The binder covered a largely helical, hydrophobic face of a DUF3077 domain-containing protein from Pseudomonas. Aromatic and aliphatic side chains made up most of this surface, which extended onto a nonpolar loop and included a few polar and charged groups.

Target sequence: MTSPAEHKTPGHTQFTKVNKEGRMLFRVNPGISIDEALEVASHLQFFANQFAFDAAMTDNCERLSWASYYLGEMAKALIDDVTDGLFLARPDQ

Starting minibinder, 89 residues: SKEEYKKQMLAYYKFIGKILKLFGIDEKRRKKIVSEIKDYVKNGSKEETIKLVEDLLKDLDPLNSKIASTIVIALVDVLFKLKEKIKNA

This is the structural model for those sequences.
């Protein structure tokens, strides 16, 4: 039985659309430990929330809104790839 | 308090380093970039600091440069707000 510490991101999740045909700019790297991926995702989401809050309190803060959006995409992509990795590691149930 | 704002600024500088790492910038260059941003926040204007960030990230691929600069400049905007709060506290 494989311990949880051995689970890694599979590197399946792509994100940040660059054109109308749906091409993605980034992909989650394979081989990232679950612990590290979740710590990074948590940190990204913390700052995404800070930027969203600041943007709501500012009349013309387009930059803050885009920064929040990019950080949120990165955080979600990491979480999705972690989830996919955990699913792939499950015994048949 | 002044100490809480200083702590927040340190967290923002650390996060800038993490963003640069995600864009593939090596440790030596990341430390230099963060150090230069710290100097400009301390001694310069927001406009000068924004220009510094744009110049430092220009050699990335154009889409990566745009996205990284958007994020880092948003962090710089907040750093200058924290600097003003420390000054006025």
């Amino acid at each position: 039985m494989t311990s949880p510490a051995e689970h890694k991101t599979p590197g399946h999740t792509q994100f940040t659309k660059v054109n109308k045909e749906g091409r993605m700019l980034f992909r989650v790297n394979p081989g990232i430990s679950i612990d590290e991926a979740l710590e990074v995702a948590s940190h990204l989401q913390f700052f995404a929330n800070q930027f969203a809050f600041d943007a709501a309190m500012t009349d013309n803060c387009e930059r803050l809104s885009w920064a929040s959006y990019y950080l949120g995409e990165m955080a979600k992509a990491l979480i999705d790839d972690v989830t996919d990795g955990l699913f792939l590691a499950r015994p048949d149930q | 308090s002044k100490e809480e704002y200083k702590k927040q600024m340190l967290a923002y500088y650390k996060f800038i380093g993490k963003i640069l790492k995600l864009f593939g910038i090596d440790e030596k260059r990341r430390k230099k970039i963060v150090s230069e941003i710290k100097d400009y926040v301390k001694n310069g204007s927001k406009e000068e600091t924004i220009k510094l960030v744009e110049d430092l990230l220009k050699d990335l691929d154009p889409l990566n440069s745009k996205i990284a600069s958007t994020i880092v400049i948003a962090l710089v905007d907040v750093l200058f707000k924290l600097k003003e709060k420390i000054k006025n506290a």

Binder helix 1 laid Tyr12 and Phe15 against target Phe47. Binder helix 4 ran from the target's loop residues Leu25 and Phe26, past its Tyr70 and Leu71, to its Phe51 and Arg63. All structures and binding effects described here were computed, and none was measured. Each round altered the best design so far, called the parent.

## Round 1: K18Q and A74M

Together, K18Q and A74M came out far behind the starting design in the prediction. Binder Lys18 had hydrogen-bonded to target His43, and binder Ala74 had rested against target Phe51. The variant could not be placed reliably on the target, so its contacts offered no explanation, although crowding by methionine was plausible.

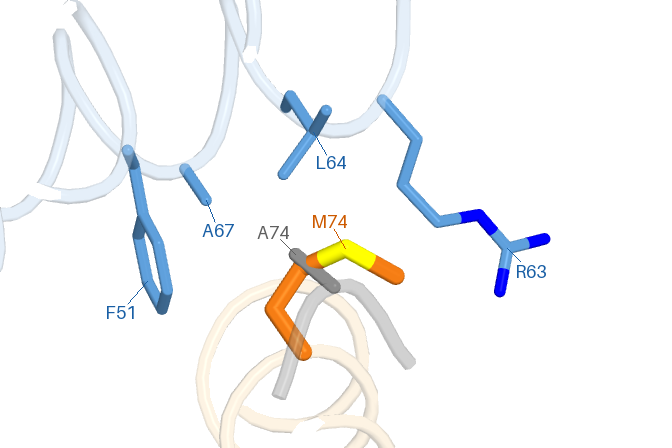
A74M is shown with the old side chain in gray, the new one in orange, and target Phe51, Arg63, Leu64 and Ala67 in blue. Throughout, dashed lines are the polar contacts of just the one model drawn; the description keeps to bonds found in a majority of the models.

## Round 2: K18L and L63D

With K18L and L63D, the modelled interaction got stronger, and the variant became the parent. Binder Leu18 gave up the hydrogen bond and only grazed target His43. Binder Asp63 kept the leucine's contact with target Leu25 but lost target Val18. These losses did not explain the gain, and neither substitution could be credited alone.

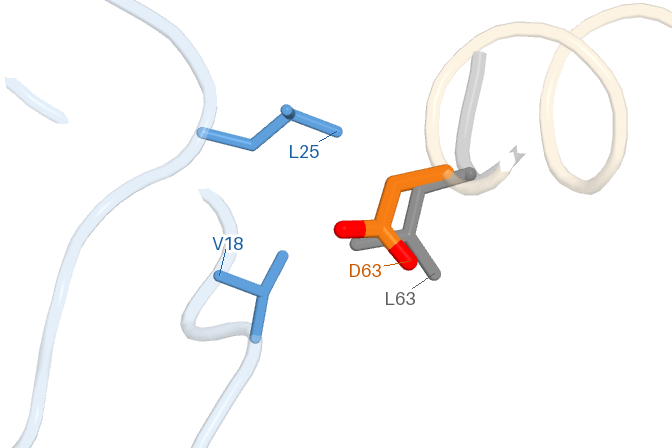
L63D is shown beside target Val18 and Leu25.

## Round 3: F23M and I73W

The variant carrying F23M and I73W was expected to be a far weaker binder than the parent. Binder Phe23 had lain against target Phe26 and Met74, whereas methionine found no lasting partner. Binder Trp73 still touched target Arg63, but that arginine lost its contact with binder Ala74 and its salt bridge to binder Asp77. Binder Asp63 also left target Leu25. Removing one ring, adding a bulky one, or both may have been responsible.

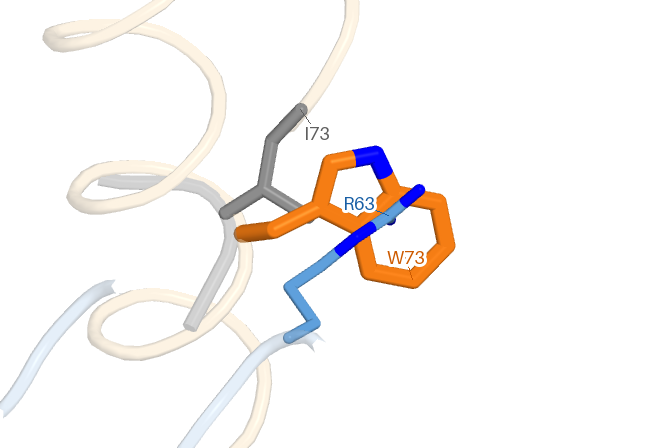
I73W is shown with target Arg63.

## Round 4: D61Y

D61Y left the prediction essentially unchanged and was not kept. Asp61, in a binder loop, had only brushed target Leu25, and tyrosine made no consistent contact despite its greater size.

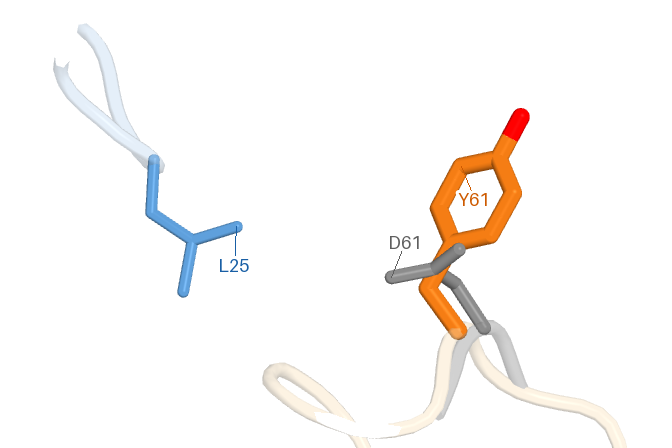
D61Y is shown with target Leu25.

## Round 5: Y12W and D63N

Combining Y12W with D63N made the modelled interaction much weaker. Binder Tyr12 had contacted target Phe47, and tryptophan reached target Gln50 and Phe51 as well. Binder Asn63 traded packing against target Leu25 for a glancing touch on target Val18. Wider contact at position 12 thus did not ensure a better design, though this round could not separate the two effects.

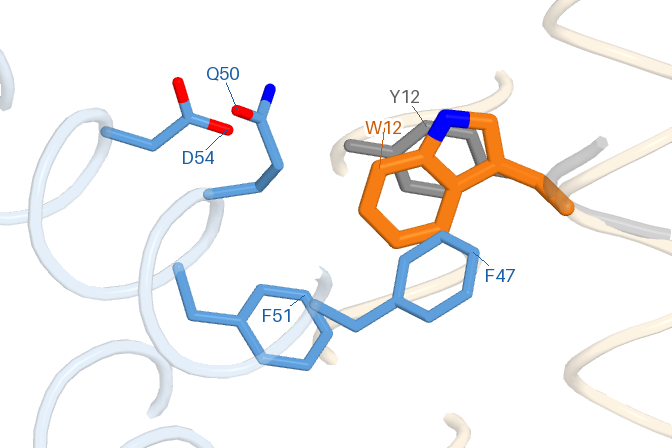
Y12W is shown with target Phe47, Gln50, Phe51 and Asp54.

## Round 6: N64V

N64V came out ahead in the prediction and was carried forward. Binder Asn64 had contacted target Phe26, while valine engaged both Leu25 and Phe26 of that loop. Binder Leu22 also gained contact with target Met74. A compact nonpolar side chain probably suited this greasy patch better than an amide, which is costly to bury without hydrogen-bond partners.

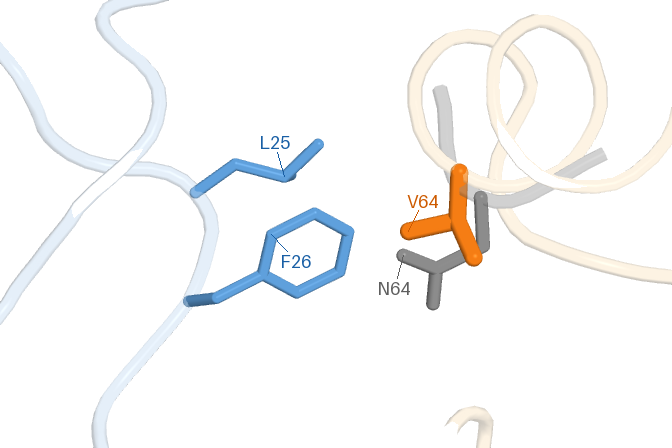
N64V is shown beside target Leu25 and Phe26.

## Round 7: L75K

The modelled interaction got weaker with L75K. Lysine lay against target Phe51, as leucine had. Binder Phe15 exchanged target Leu44 for Phe51, and binder Ile71 added target Ala67. The likely cost was holding a long, charged side chain against a nonpolar surface.

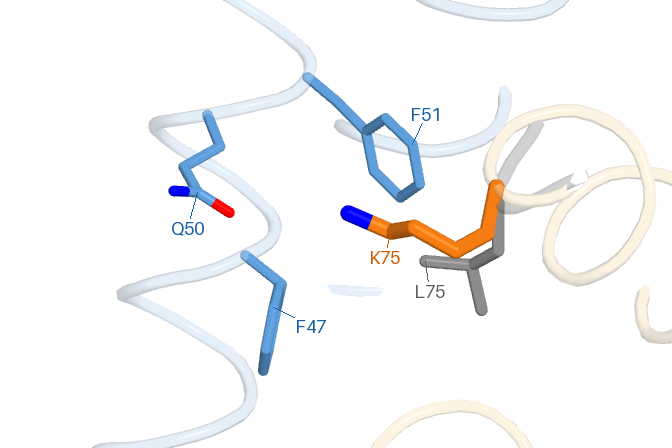
L75K is shown with target Phe47, Gln50 and Phe51.

## Round 8: L75S

L75S was expected to give a stronger binder and joined the parent. Serine scarcely reached target Phe51, the leucine's former partner, but binder Tyr12, Phe15 and Val78 all gained contact with that ring, while Phe15 lost target Leu44. The smaller, uncharged residue may have let its neighbours close around Phe51.

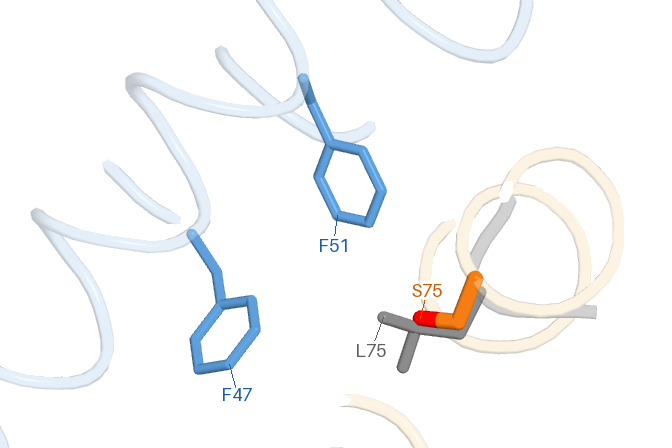
L75S is shown with target Phe47 and Phe51.

## Round 9: I71G

I71G fell far behind the new parent in the prediction. Binder Ile71 had nestled against target Tyr70 and Leu71, whereas glycine only skimmed target Phe51 and Ala67. New contacts from binder Phe15 to target Leu44 and from binder Phe23 to target Met74 did not compensate. Glycine probably left a cavity and may also have loosened the helix.

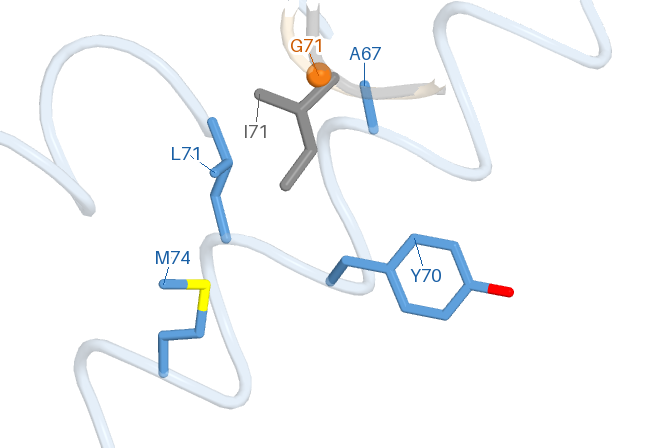
I71G is shown with target Ala67, Tyr70, Leu71 and Met74.

## Round 10: D63N

On its own, D63N came out level with the parent in the prediction and was not adopted. Asparagine retained target Leu25 and added target Val18, while binder Ala74 gained target Arg63. A negative charge therefore seemed unnecessary at binder position 63. This also pointed to Y12W as the likelier cause of the loss in round 5, although the parent had since changed.

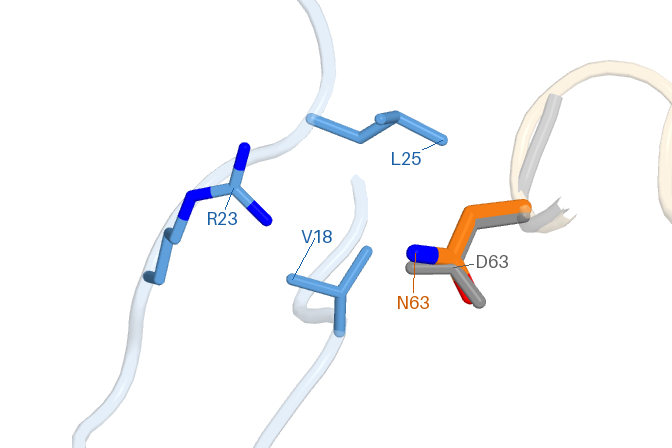
D63N is shown with target Val18, Arg23 and Leu25.

## Round 11: I37L

I37L made no appreciable difference to the modelled interaction, and the parent stood. Neither side chain at this position in binder helix 2 held a contact with the target.

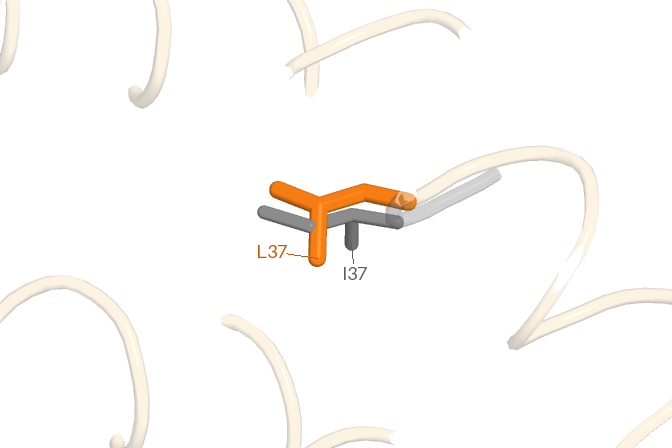
I37L is shown with no target residue near enough to be drawn.

## Round 12: D77R

With D77R, the design was expected to be a weaker binder. Binder Asp77 had formed a salt bridge with target Arg63, and the substitution put two positive charges close together. Attraction presumably gave way to repulsion.

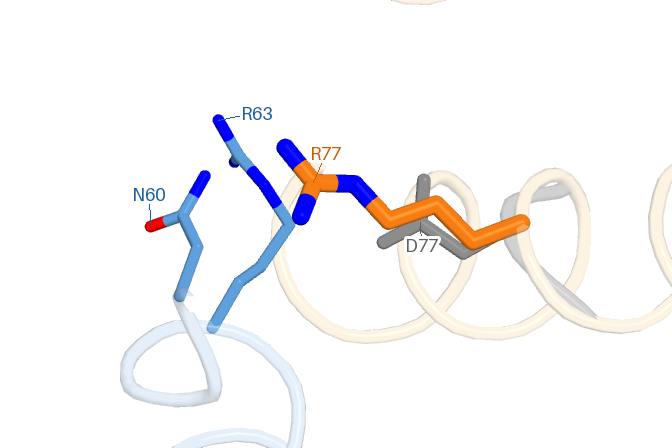
D77R is shown with target Asn60 and Arg63.

## Round 13: I73Q

The modelled interaction held steady with I73Q, which was not retained. Glutamine leaned on target Arg63 as isoleucine had, suggesting that this contact did not require a fully hydrophobic residue.

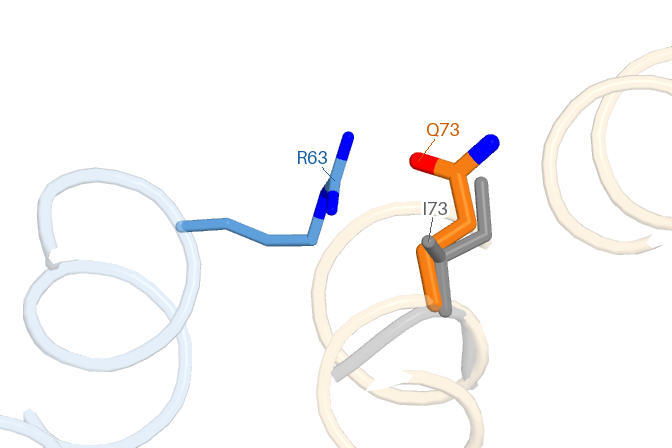
I73Q is shown beside target Arg63.

## Round 14: D61A

D61A came out neither ahead nor behind in the prediction, so binder Asp61 stayed. Alanine lost the faint contact with target Leu25, while binder Ala74 and Asp77 gained packing against target Arg63. As with tyrosine, this loop position appeared to matter little.

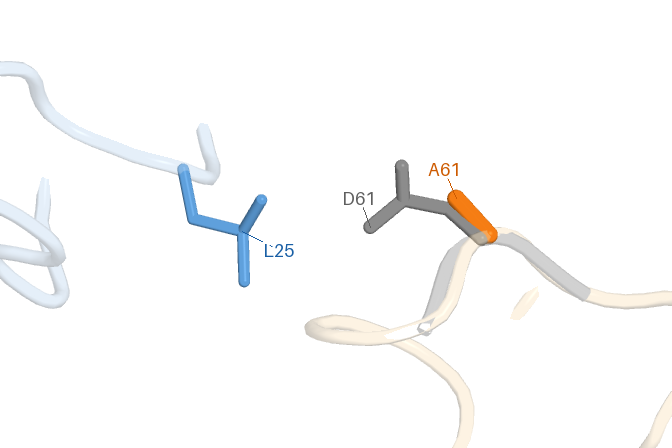
D61A is shown with target Leu25.

## Round 15: D77E

The D77E variant was expected to bind about as well as the parent and did not replace it. Glutamate preserved the salt bridge to target Arg63 and also lay against that side chain. Taken with D77R, this suggested that charge mattered more here than length.

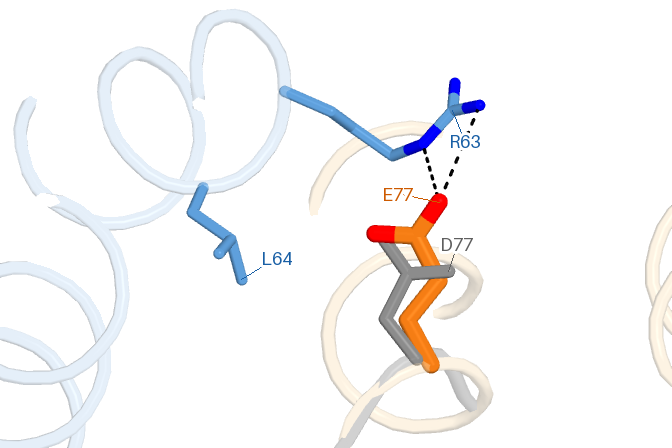
D77E is shown with target Arg63 and Leu64.

## Round 16: Y12F

Y12F roughly tied with the parent in the prediction and was set aside. Phenylalanine kept the tyrosine's contacts with target Phe47 and Phe51, and binder Ala74 picked up target Arg63. The ring appeared sufficient without its hydroxyl.

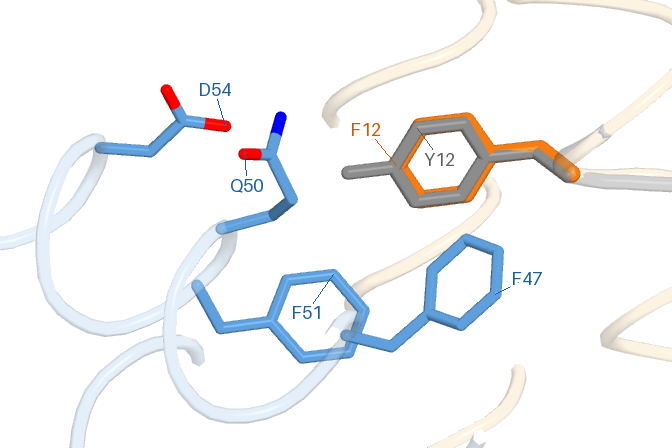
Y12F is shown with target Phe47, Gln50, Phe51 and Asp54.

## Round 17: A74L

A74L made the modelled interaction far weaker. Binder Ala74 had touched target Phe51, and leucine extended to target Arg63 and Leu64 too. Binder Leu18 and Phe23 gained target Val40 and Met74, respectively. However, binder Tyr12 lost target Phe51, and binder Thr70 lost target Trp66 and Ala67. The larger side chain probably wedged the helices apart locally, a reading also consistent with the A74M variant in round 1.

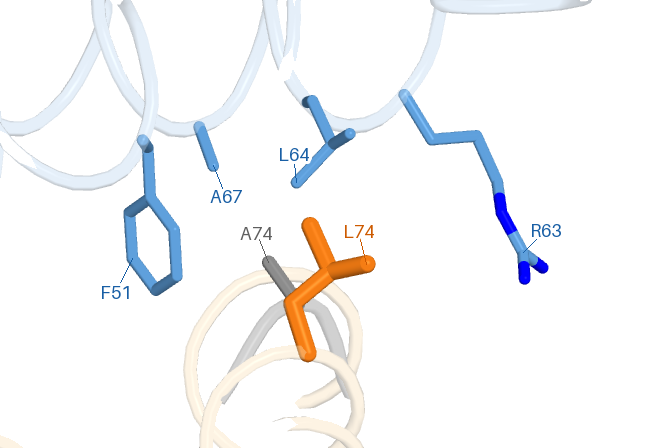
A74L is shown with target Phe51, Arg63, Leu64 and Ala67.

## The best design and the target's preferences

The best design was the variant from round 8, which carried K18L, L63D, N64V and L75S and came out far ahead of the start in the prediction.

Its sequence: SKEEYKKQMLAYYKFIGLILKLFGIDEKRRKKIVSEIKDYVKNGSKEETIKLVEDLLKDLDPDVSKIASTIVIASVDVLFKLKEKIKNA

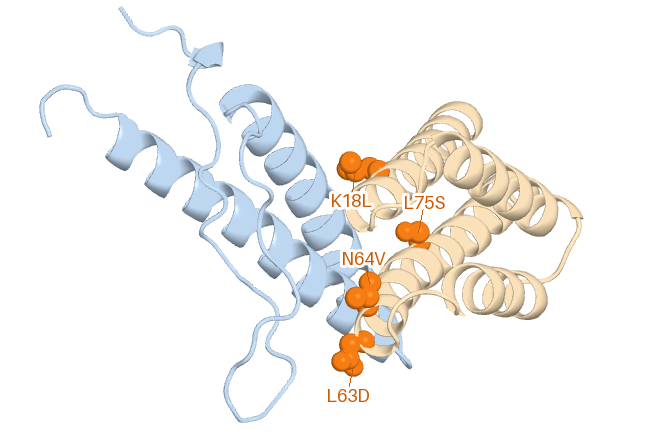
The whole complex is shown with the target in pale blue, the binder in pale orange, and side chains that differ from the start as orange spheres.

The predictions favored a close-fitting, mostly nonpolar face built from binder helices 1 and 4. Binder Tyr12 and Phe15 covered target Phe47 and Phe51, with phenylalanine serving equally at position 12. Binder Ile67, Thr70 and Ile71 gathered around target Tyr70, and hydrophobic bulk at binder position 71 appeared especially important. Valine was preferred to asparagine at binder position 64, against target Leu25 and Phe26. Binder Leu22, Phe23 and Val78 extended the packing, and binder Lys81 hydrogen-bonded to target Thr58.

Near target Phe51, the predictions favored small binder residues, alanine at 74 and serine at 75. Opposite target Arg63, they favored either acidic residue at binder position 77. In the binder, they disfavored bulk at 74, glycine at 71, positive charge at 75 or 77, the F23M and I73W pair, and probably tryptophan at 12.